User: My target is a GYD family protein from Halobacteria: MPTYLTLLRYTEQGISTVESSPDRLESHKDLVADLGGEFKDFYLTMGQYDGIAIAAFPDDETAAEYALILGKAGNVRTETLRAFSDDEFESIVTDLS
My starting design is an antibody Fv: VH: QVQLQQSGPRLVRPSQTLSLTCAISGDSISSSGFIWSWIRQSPSRGLEWLGRTKYISSWRNDYAVSVKSRITVNPDTSRNQFTLQLNSVTPEDTALYYCARRILGVPAFDIWGQGTLVTVSS VL: QSALTQPASVSGSPGQSITISCTGTSSDIGKYFRASWYQQHPDKAPKVLLYEVNKRASGVSSRFSGSKSGNTASLTISGLQAEDQADYHCSSRGSIGGFVFGGGTKLTVL

The predicted pose of the binder on its target:
């Protein structure tokens, strides 16, 4: 099942209510499960992004819906990276030869 | 507000197909953000989740492992309803059947139908 | 099978507090805030009381509260009233896409 890294930045709404962000994170784990995905991890970050969520989804369309549902709530803006595990990376490199 | 109204036969013979309908009023079955589910209740097993359908770019279904080979949940957008079909029933399928709504991302069923007692007997 | 264990029955007197336990595993209760509670009166559909461990559904009295510790979620009903006499079910997520329920607890108000 494909893995996605969702990089997020708080909007003004999201940061002004940041005390609710841990509860929002728990709701996001349930959203990932409902979309048929698997939540892997979350980190609060410093720098150009405020957090990163790591989850697997069954396909790109589902990952896109997750990102849109997050953005529609108005607390974050997202940037999504499709990620490959080290085993998948090894397979991709092997196929180059 | 949103209501779920169930219909279907109350007696089904063993080896036949159990079919139930859940009609939705006050909202559209294809509205984003909702999950439409079937749950049954018996004295021996309590409440048992059977399956669901939901609309994301297309309809997607998930079923309990215990019934996965026999169950189908079908949305019907033109009638604003969804159905349960359970094939090859046995007396162990005798139960009170509920349809229920869940909000996407919320781990609880917030609206339930009235229930339909289905007896599987010859 | 039920993945969540509840006591078969509990009882209390009007005005008292009671607690109903719901024990699962780290994957259904311990790691997550996914436990939900339902009240079911005779011949009625279940009605959600709490979700995400301690959030009250709309219109639910503050007499109902929830918590978890380790792999056990708990429903506490304070100031017991006669109308609280009902069956109580806990639930959480089970396998991918699914839900599991406890076996139910019959509350008797004496």
């Amino acid at each position: 099942m494909p893995t996605y890294l969702t990089l997020l930045r708080y909007t003004e709404q999201g940061i002004s209510t940041v005390e609710s962000s841990p509860d929002r994170l728990e709701s996001h784990k349930d959203l990932v499960a409902d979309l048929g995905g698997e939540f892997k991890d979350f980190y609060l970050t410093m720098g150009q992004y405020d957090g990163i969520a790591i989850a697997a989804f069954p396909d790109d369309e589902t990952a896109a819906e997750y990102a849109l549902i997050l953005g529609k709530a108005g607390n974050v803006r997202t940037e999504t990276l499709r990620a490959f595990s080290d085993d998948e990376f090894e397979s991709i490199v092997t196929d180059l030869s | 507000q949103v209501q779920l109204q169930q219909s279907g036969p109350r007696l089904v013979r063993p080896s036949q197909t159990l079919s139930l309908t859940c009609a939705i009023s006050g909202d559209s079955i294809s509205s984003s953000g909702f999950i439409w589910s079937w749950i049954r209740q018996s004295p021996s097993r309590g409440l048992e989740w059977l399956g669901r359908t939901k609309y994301i770019s297309s309809w997607r279904n998930d079923y309990a492992v215990s019934v996965k080979s026999r169950i189908t949940v079908n949305p019907d957008t033109s009638r604003n309803q969804f159905t349960l079909q359970l094939n090859s029933v046995t007396p162990e399928d005798t139960a009170l059947y509920y349809c229920a709504r869940r909000i996407l991302g919320v781990p609880a069923f917030d609206i339930w139908g009235q229930g339909t007692l289905v007896t599987v007997s010859s | 099978q039920s993945a969540l264990t509840q006591p078969a029955s509990v009882s209390g007197s009007p005005g008292q507090s009671i607690t109903i336990s719901c024990t699962g595993t780290s994957s259904d209760i311990g790691k997550y805030f996914r436990a939900s509670w339902y009240q079911q009166h005779p011949d009625k559909a279940p009605k959600v009381l709490l979700y995400e461990v301690n959030k009250r559904a709309s219109g639910v009295s503050s007499r109902f509260s929830g918590s978890k510790s380790g792999n056990t979620a708990s429903l506490t009903i304070s100031g017991l009233q006669a109308e609280d006499q009902a069956d109580y079910h806990c639930s959480s997520r089970g396998s991918i896409g699914g839900f599991v329920f406890g076996g139910g607890t019959k509350l008797t108000v004496l």
How does it sit?

Expert: It lies against acidic helices. Numbering is sequential along each chain; binder residues are marked VH or VL, and unmarked residues are the target's. VH Arg52, VH Arg102 and VL Arg93 form salt bridges with Asp34, while VL Arg34 and VL Arg93 pair with Asp30. VH Leu104 rests against Leu31, Asp34 and Leu35. All structures and outcomes here are computed, not measured in a lab.

User: Is the variant with VH lysine 54 to glutamate, VH isoleucine 103 to proline and VL arginine 93 to tyrosine an upgrade or a downgrade for binding?

Expert: A large predicted downgrade. The variant cannot be placed reliably, but tyrosine lacks the charge that pairs VL Arg93 with Asp30 and Asp34, a likely cost.

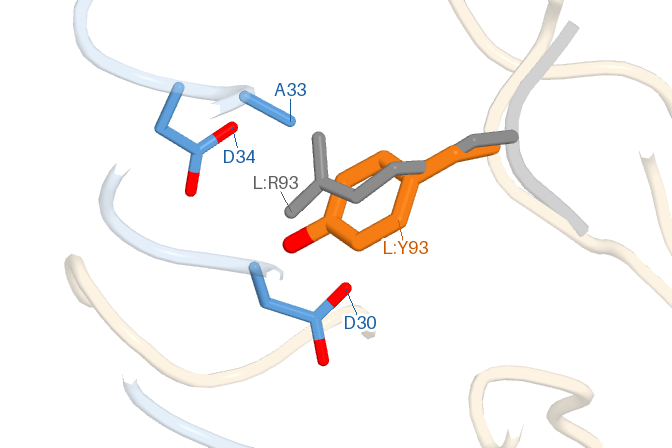
VL arginine 93 to tyrosine, overlaid on the earlier pose by Asp30, Ala33 and Asp34, with the old side chain gray, the new orange and the target blue. These views use one predicted model apiece and draw its polar contacts as dashes; the text goes by what most predictions agree on, which may be fewer bonds.

User: How do VH glycine 105 to glutamine, VH proline 107 to leucine and VL arginine 34 to serine affect the thermodynamic favourability of binding?

Expert: It is predicted to fall sharply, with no dependable placement. Serine cannot keep the salt bridge to Asp30, and the larger VH residues may crowd the loop where it meets Asp30 and Asp34.

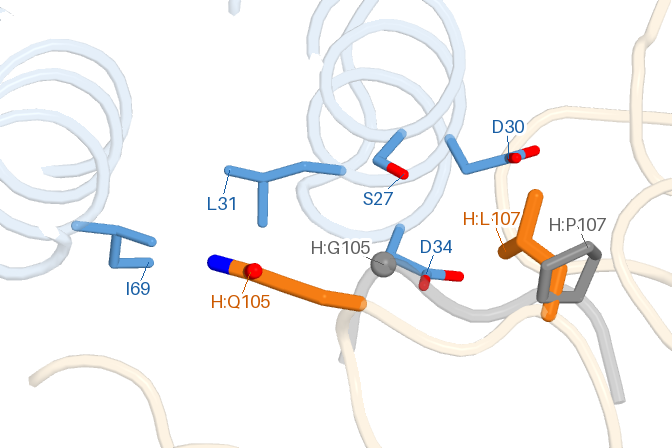
VH glycine 105 to glutamine and proline 107 to leucine, overlaid near Asp30, Leu31 and Asp34.

User: Would VH arginine 60 to glycine, VL lysine 55 to serine and VL arginine 93 to lysine make it bind any differently?

Expert: Yes, far more weakly in the prediction, and its position is uncertain. Two positive charges go, including the side chain that hydrogen-bonds Thr62, and lysine may not span both aspartates as arginine does.

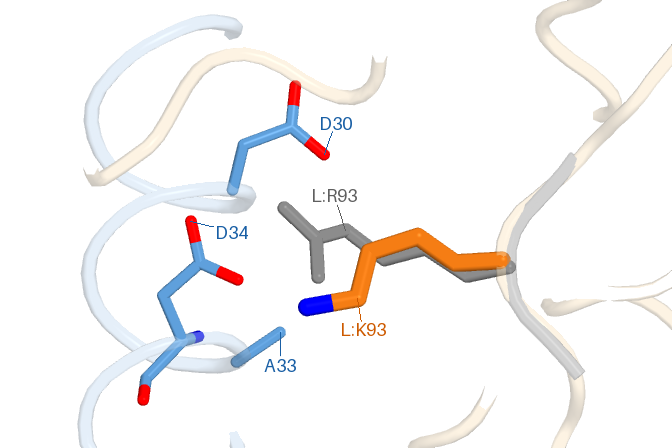
VL arginine 93 to lysine, overlaid near Asp30, Ala33 and Asp34.

User: Upgrade or downgrade: VH glycine 33 to aspartate, VH lysine 54 to phenylalanine and VL tyrosine 32 to asparagine?

Expert: A predicted upgrade, and this becomes the working design. None of the new residues makes a firm contact, and the tyrosine's packing against Lys29 disappears. However, VH Ser57 gains a hydrogen bond to Glu65, and VH Arg60 trades Thr62 for a salt bridge with Glu65, suggesting an indirect benefit.

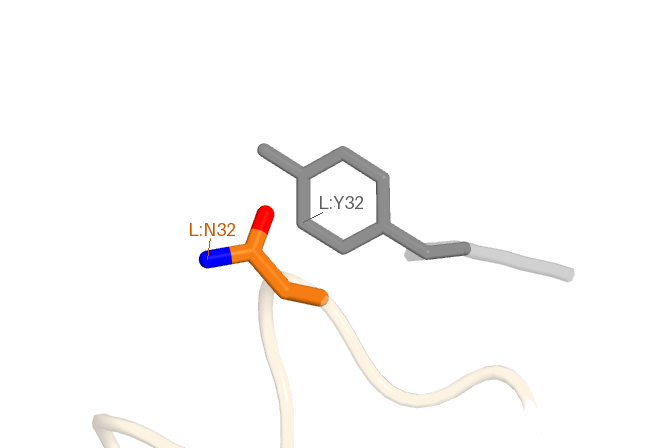
VL tyrosine 32 to asparagine, overlaid on the new pose, with no target residue close enough to draw.

User: What happens to binding favourability with VH proline 107 to serine, VL arginine 93 to threonine and VL isoleucine 96 to phenylalanine?

Expert: It goes down in the model. Serine and threonine only graze Asp30, and phenylalanine makes no lasting contact. Short, neutral threonine loses both of the arginine's salt bridges, which probably contributes.

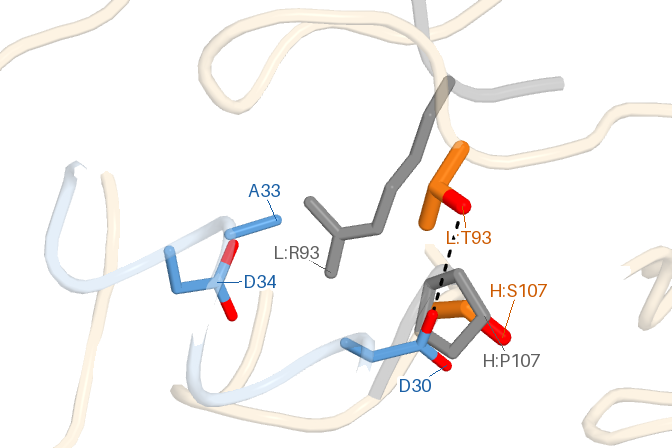
VL arginine 93 to threonine and VH proline 107 to serine beside Asp30, Ala33 and Asp34.

User: Would binding differ with VH serine 31 to asparagine, VH tyrosine 55 to lysine and VL alanine 35 to proline?

Expert: Yes, it is predicted to strengthen, and all three are kept. These positions have no stable target contact before or after, so the cause is unclear. Elsewhere, VH Arg60 gains hydrogen bonds to Thr62 and the Leu35 backbone, and the VH Ser57 backbone bonds to Glu65.

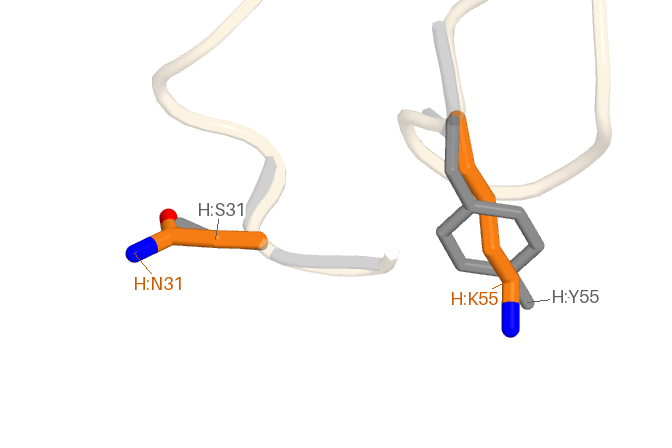
VH serine 31 to asparagine and tyrosine 55 to lysine, with no target residue in range.

User: Do VH valine 106 to isoleucine, VL lysine 31 to serine and VL arginine 93 to glutamine make an upgrade or a downgrade?

Expert: A computed downgrade. The first two positions only brush the target beforehand. Glutamine hydrogen-bonds Asp34 but gives up the arginine's salt bridges and packing, suggesting that polarity alone is insufficient here.

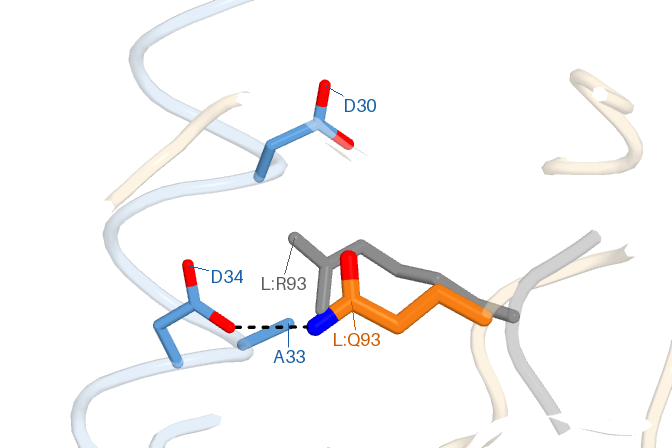
VL arginine 93 to glutamine beside Asp30, Ala33 and Asp34.

User: How does favourability respond to VH arginine 52 to lysine, VH phenylalanine 54 to lysine and VL asparagine 32 to aspartate?

Expert: It is expected to drop. VH Lys52 keeps the bond to Asp34's backbone but loses the salt bridge. VH Lys54 pairs with Glu65 as VH Arg60 lets go of it. VL Asp32 pairs with Lys29, though nearby Glu26 may repel it.

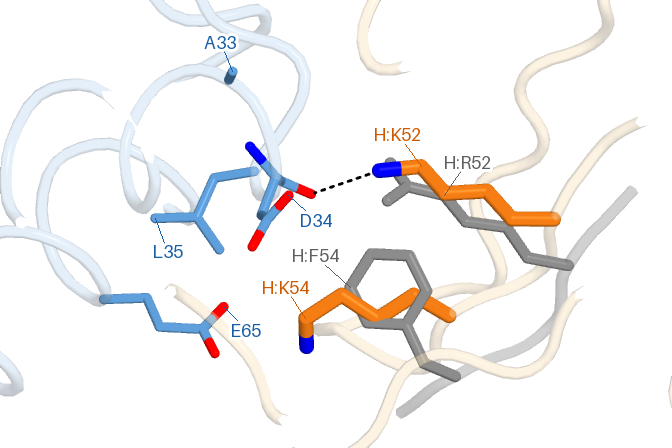
VH arginine 52 to lysine and phenylalanine 54 to lysine with Asp34 and Glu65.

User: Would VH arginine 102 to lysine, VH leucine 104 to serine and VL arginine 34 to tyrosine change binding?

Expert: Yes, it is modelled as much weaker, although VH Lys102 reaches both Asp30 and Asp34. Serine gives up leucine's nonpolar packing against Leu31, and tyrosine touches Glu26 without a salt bridge. Either loss could matter.

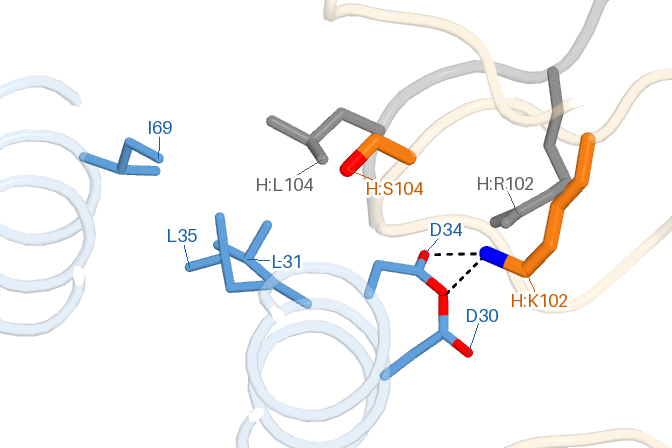
VH leucine 104 to serine and arginine 102 to lysine near Asp30, Leu31 and Asp34.

User: Is a trial of VH isoleucine 35 to lysine, VL glutamate 52 to leucine and VL arginine 93 to phenylalanine an upgrade or a downgrade?

Expert: A steep predicted downgrade. Lysine adds a salt bridge to Asp34, and leucine removes a negative charge near Asp30, both seemingly helpful. But phenylalanine covers the arginine's site without its hydrogen bond or salt bridges, which may outweigh them.

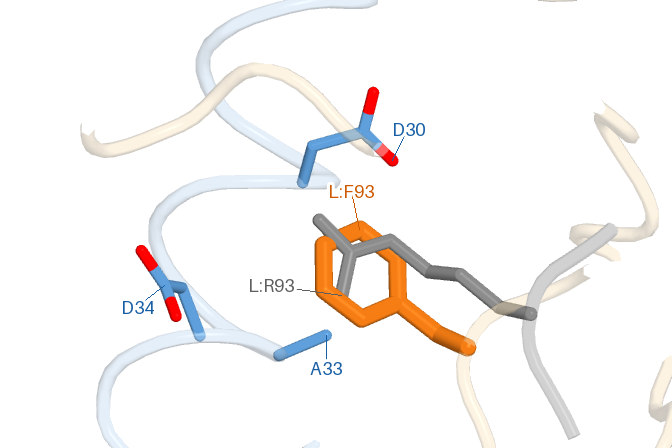
VL arginine 93 to phenylalanine against Asp30, Ala33 and Asp34.

User: How is favourability affected by VH arginine 52 to glycine, VH leucine 104 to arginine and VH valine 106 to alanine?

Expert: It falls greatly in the prediction. Glycine abandons Asp34, while alanine, like valine, hardly meets the target. The new arginine touches nonpolar Leu31 and finds no acidic partner, so the placement of charge appears to matter.

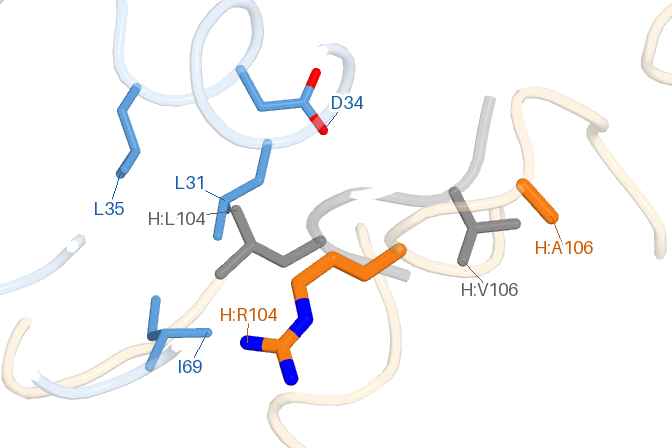
VH leucine 104 to arginine and valine 106 to alanine near Leu31, Asp34 and Leu35.

User: Would it bind differently with VH isoleucine 56 to leucine, VL asparagine 54 to serine and VL phenylalanine 99 to isoleucine?

Expert: Yes, more strongly by prediction, so these join the working design. VH Leu56 keeps the contact with Glu65 and adds Leu35, perhaps because its branching fits better. Neither VL substitution engages the target, but VL Arg34 moves its salt bridge from Glu26 to Asp23, so leucine cannot take sole credit.

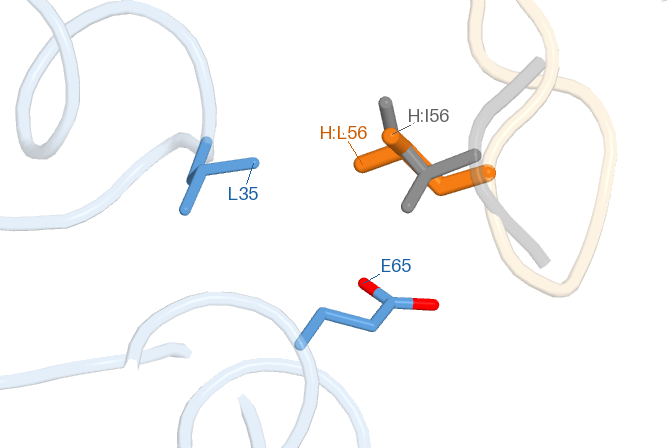
VH isoleucine 56 to leucine beside Leu35 and Glu65.

User: Upgrade or downgrade: VH isoleucine 35 to asparagine, VL asparagine 32 to tyrosine and VL lysine 55 to arginine?

Expert: A modelled downgrade. Tyrosine exchanges a bond to Glu26's backbone for contacts with Lys29 and Phe39. The likelier costs are that VH Asn35 loses the packing against Asp34, and VL positions 34 and 55 both lose their salt bridges with Asp23.

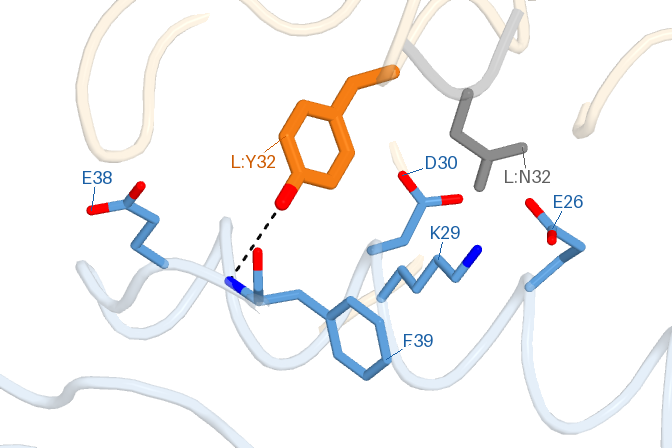
VL asparagine 32 to tyrosine near Glu26, Lys29 and Phe39.

User: What do VH arginine 60 to serine, VH arginine 102 to lysine and VL arginine 34 to lysine do to favourability?

Expert: It is computed to drop steeply. Serine loses the links to Leu35, Thr62 and Glu65, and VL Lys34 retains only packing against Glu26. VH Lys102 adds a salt bridge to Asp30, apparently too little compensation.

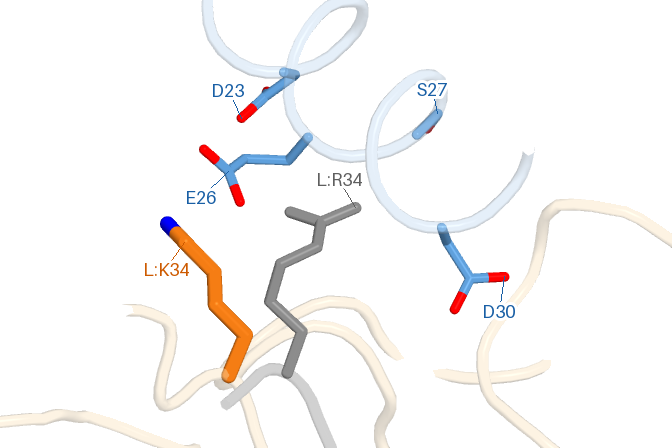
VL arginine 34 to lysine among Asp23, Glu26, Ser27 and Asp30.

User: Would VH arginine 52 to histidine, VH glycine 105 to histidine and VH proline 107 to asparagine alter binding?

Expert: Yes, it is expected to be far weaker. VH His105 keeps its backbone bond to Asp34 and adds packing, but VH His52 leaves Asp34 and VH Asn107 leaves Asp30. Shorter and mostly neutral, histidine is probably a poor replacement for arginine.

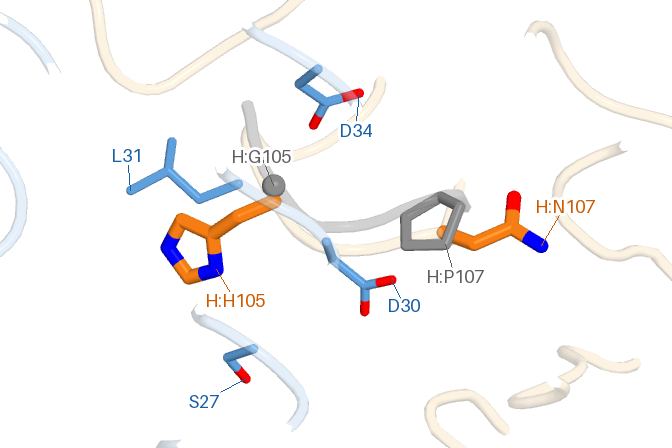
VH glycine 105 to histidine and proline 107 to asparagine near Asp30, Leu31 and Asp34.

User: Are VH isoleucine 35 to glutamine, VH serine 57 to glutamate and VL lysine 55 to tryptophan an upgrade or a downgrade?

Expert: A large predicted downgrade, with no trustworthy structure to explain it. Glutamate may be repelled where serine hydrogen-bonds Glu61 and Glu65, and tryptophan cannot replace the salt bridge to Asp23.

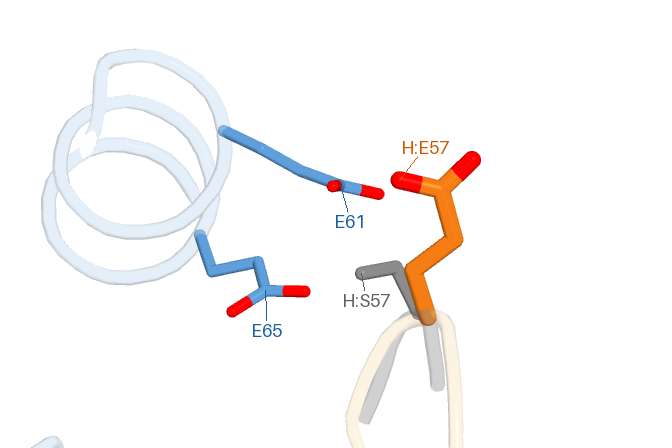
VH serine 57 to glutamate, overlaid near Glu61 and Glu65.

User: How does favourability fare with VH leucine 56 to glutamine, VH leucine 104 to tyrosine and VL asparagine 32 to glutamine?

Expert: It goes far down in the model, even though tyrosine adds contact with Leu35 and VL Gln32 engages Glu26 further. VH Gln56 only skims Leu35 and Glu65, and VH Arg52 loses its bond to Asp34's backbone, possibly disturbed by the bulky tyrosine.

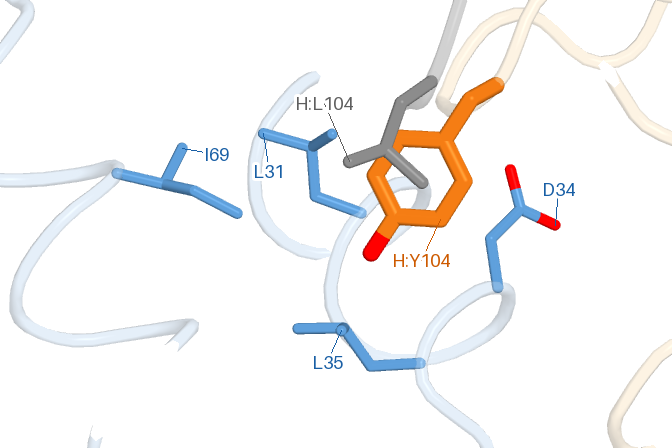
VH leucine 104 to tyrosine near Leu31, Asp34, Leu35 and Ile69.

User: Which design is best overall?

Expert: The working design, carrying the substitutions from the fourth, sixth and twelfth trials. Its predicted binding is far better than the starting design's, with moderate confidence in the interface.

Its sequence is: VH: QVQLQQSGPRLVRPSQTLSLTCAISGDSISNSDFIWSWIRQSPSRGLEWLGRTFKLSSWRNDYAVSVKSRITVNPDTSRNQFTLQLNSVTPEDTALYYCARRILGVPAFDIWGQGTLVTVSS VL: QSALTQPASVSGSPGQSITISCTGTSSDIGKNFRPSWYQQHPDKAPKVLLYEVSKRASGVSSRFSGSKSGNTASLTISGLQAEDQADYHCSSRGSIGGIVFGGGTKLTVL

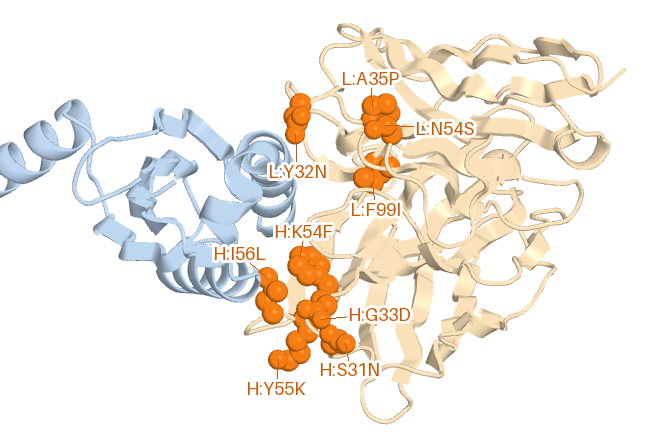
The final complex, with the target pale blue, the binder pale orange and the changed side chains as orange spheres.

User: What does this target want from a binder?

Expert: The predictions favor arginines at VH 52, VH 102 and VL 93 around Asp34, with the last also holding Asp30. Beside them, they favor nonpolar VH Ile35, VH Leu104 and VH Pro107, plus small VH Gly105. On one flank, VH Leu56 covers Leu35 while VH Ser57 and VH Arg60 bond to Glu65. On the other, positive VL Arg34 and VL Lys55 meet Asp23.

Since the substitutions come in groups, these individual roles are inferred. Still, the predictions argue against replacing the interface arginines, even with lysine, placing acids beside the target's acids, or swapping the nonpolar packing residues for polar or bulkier ones.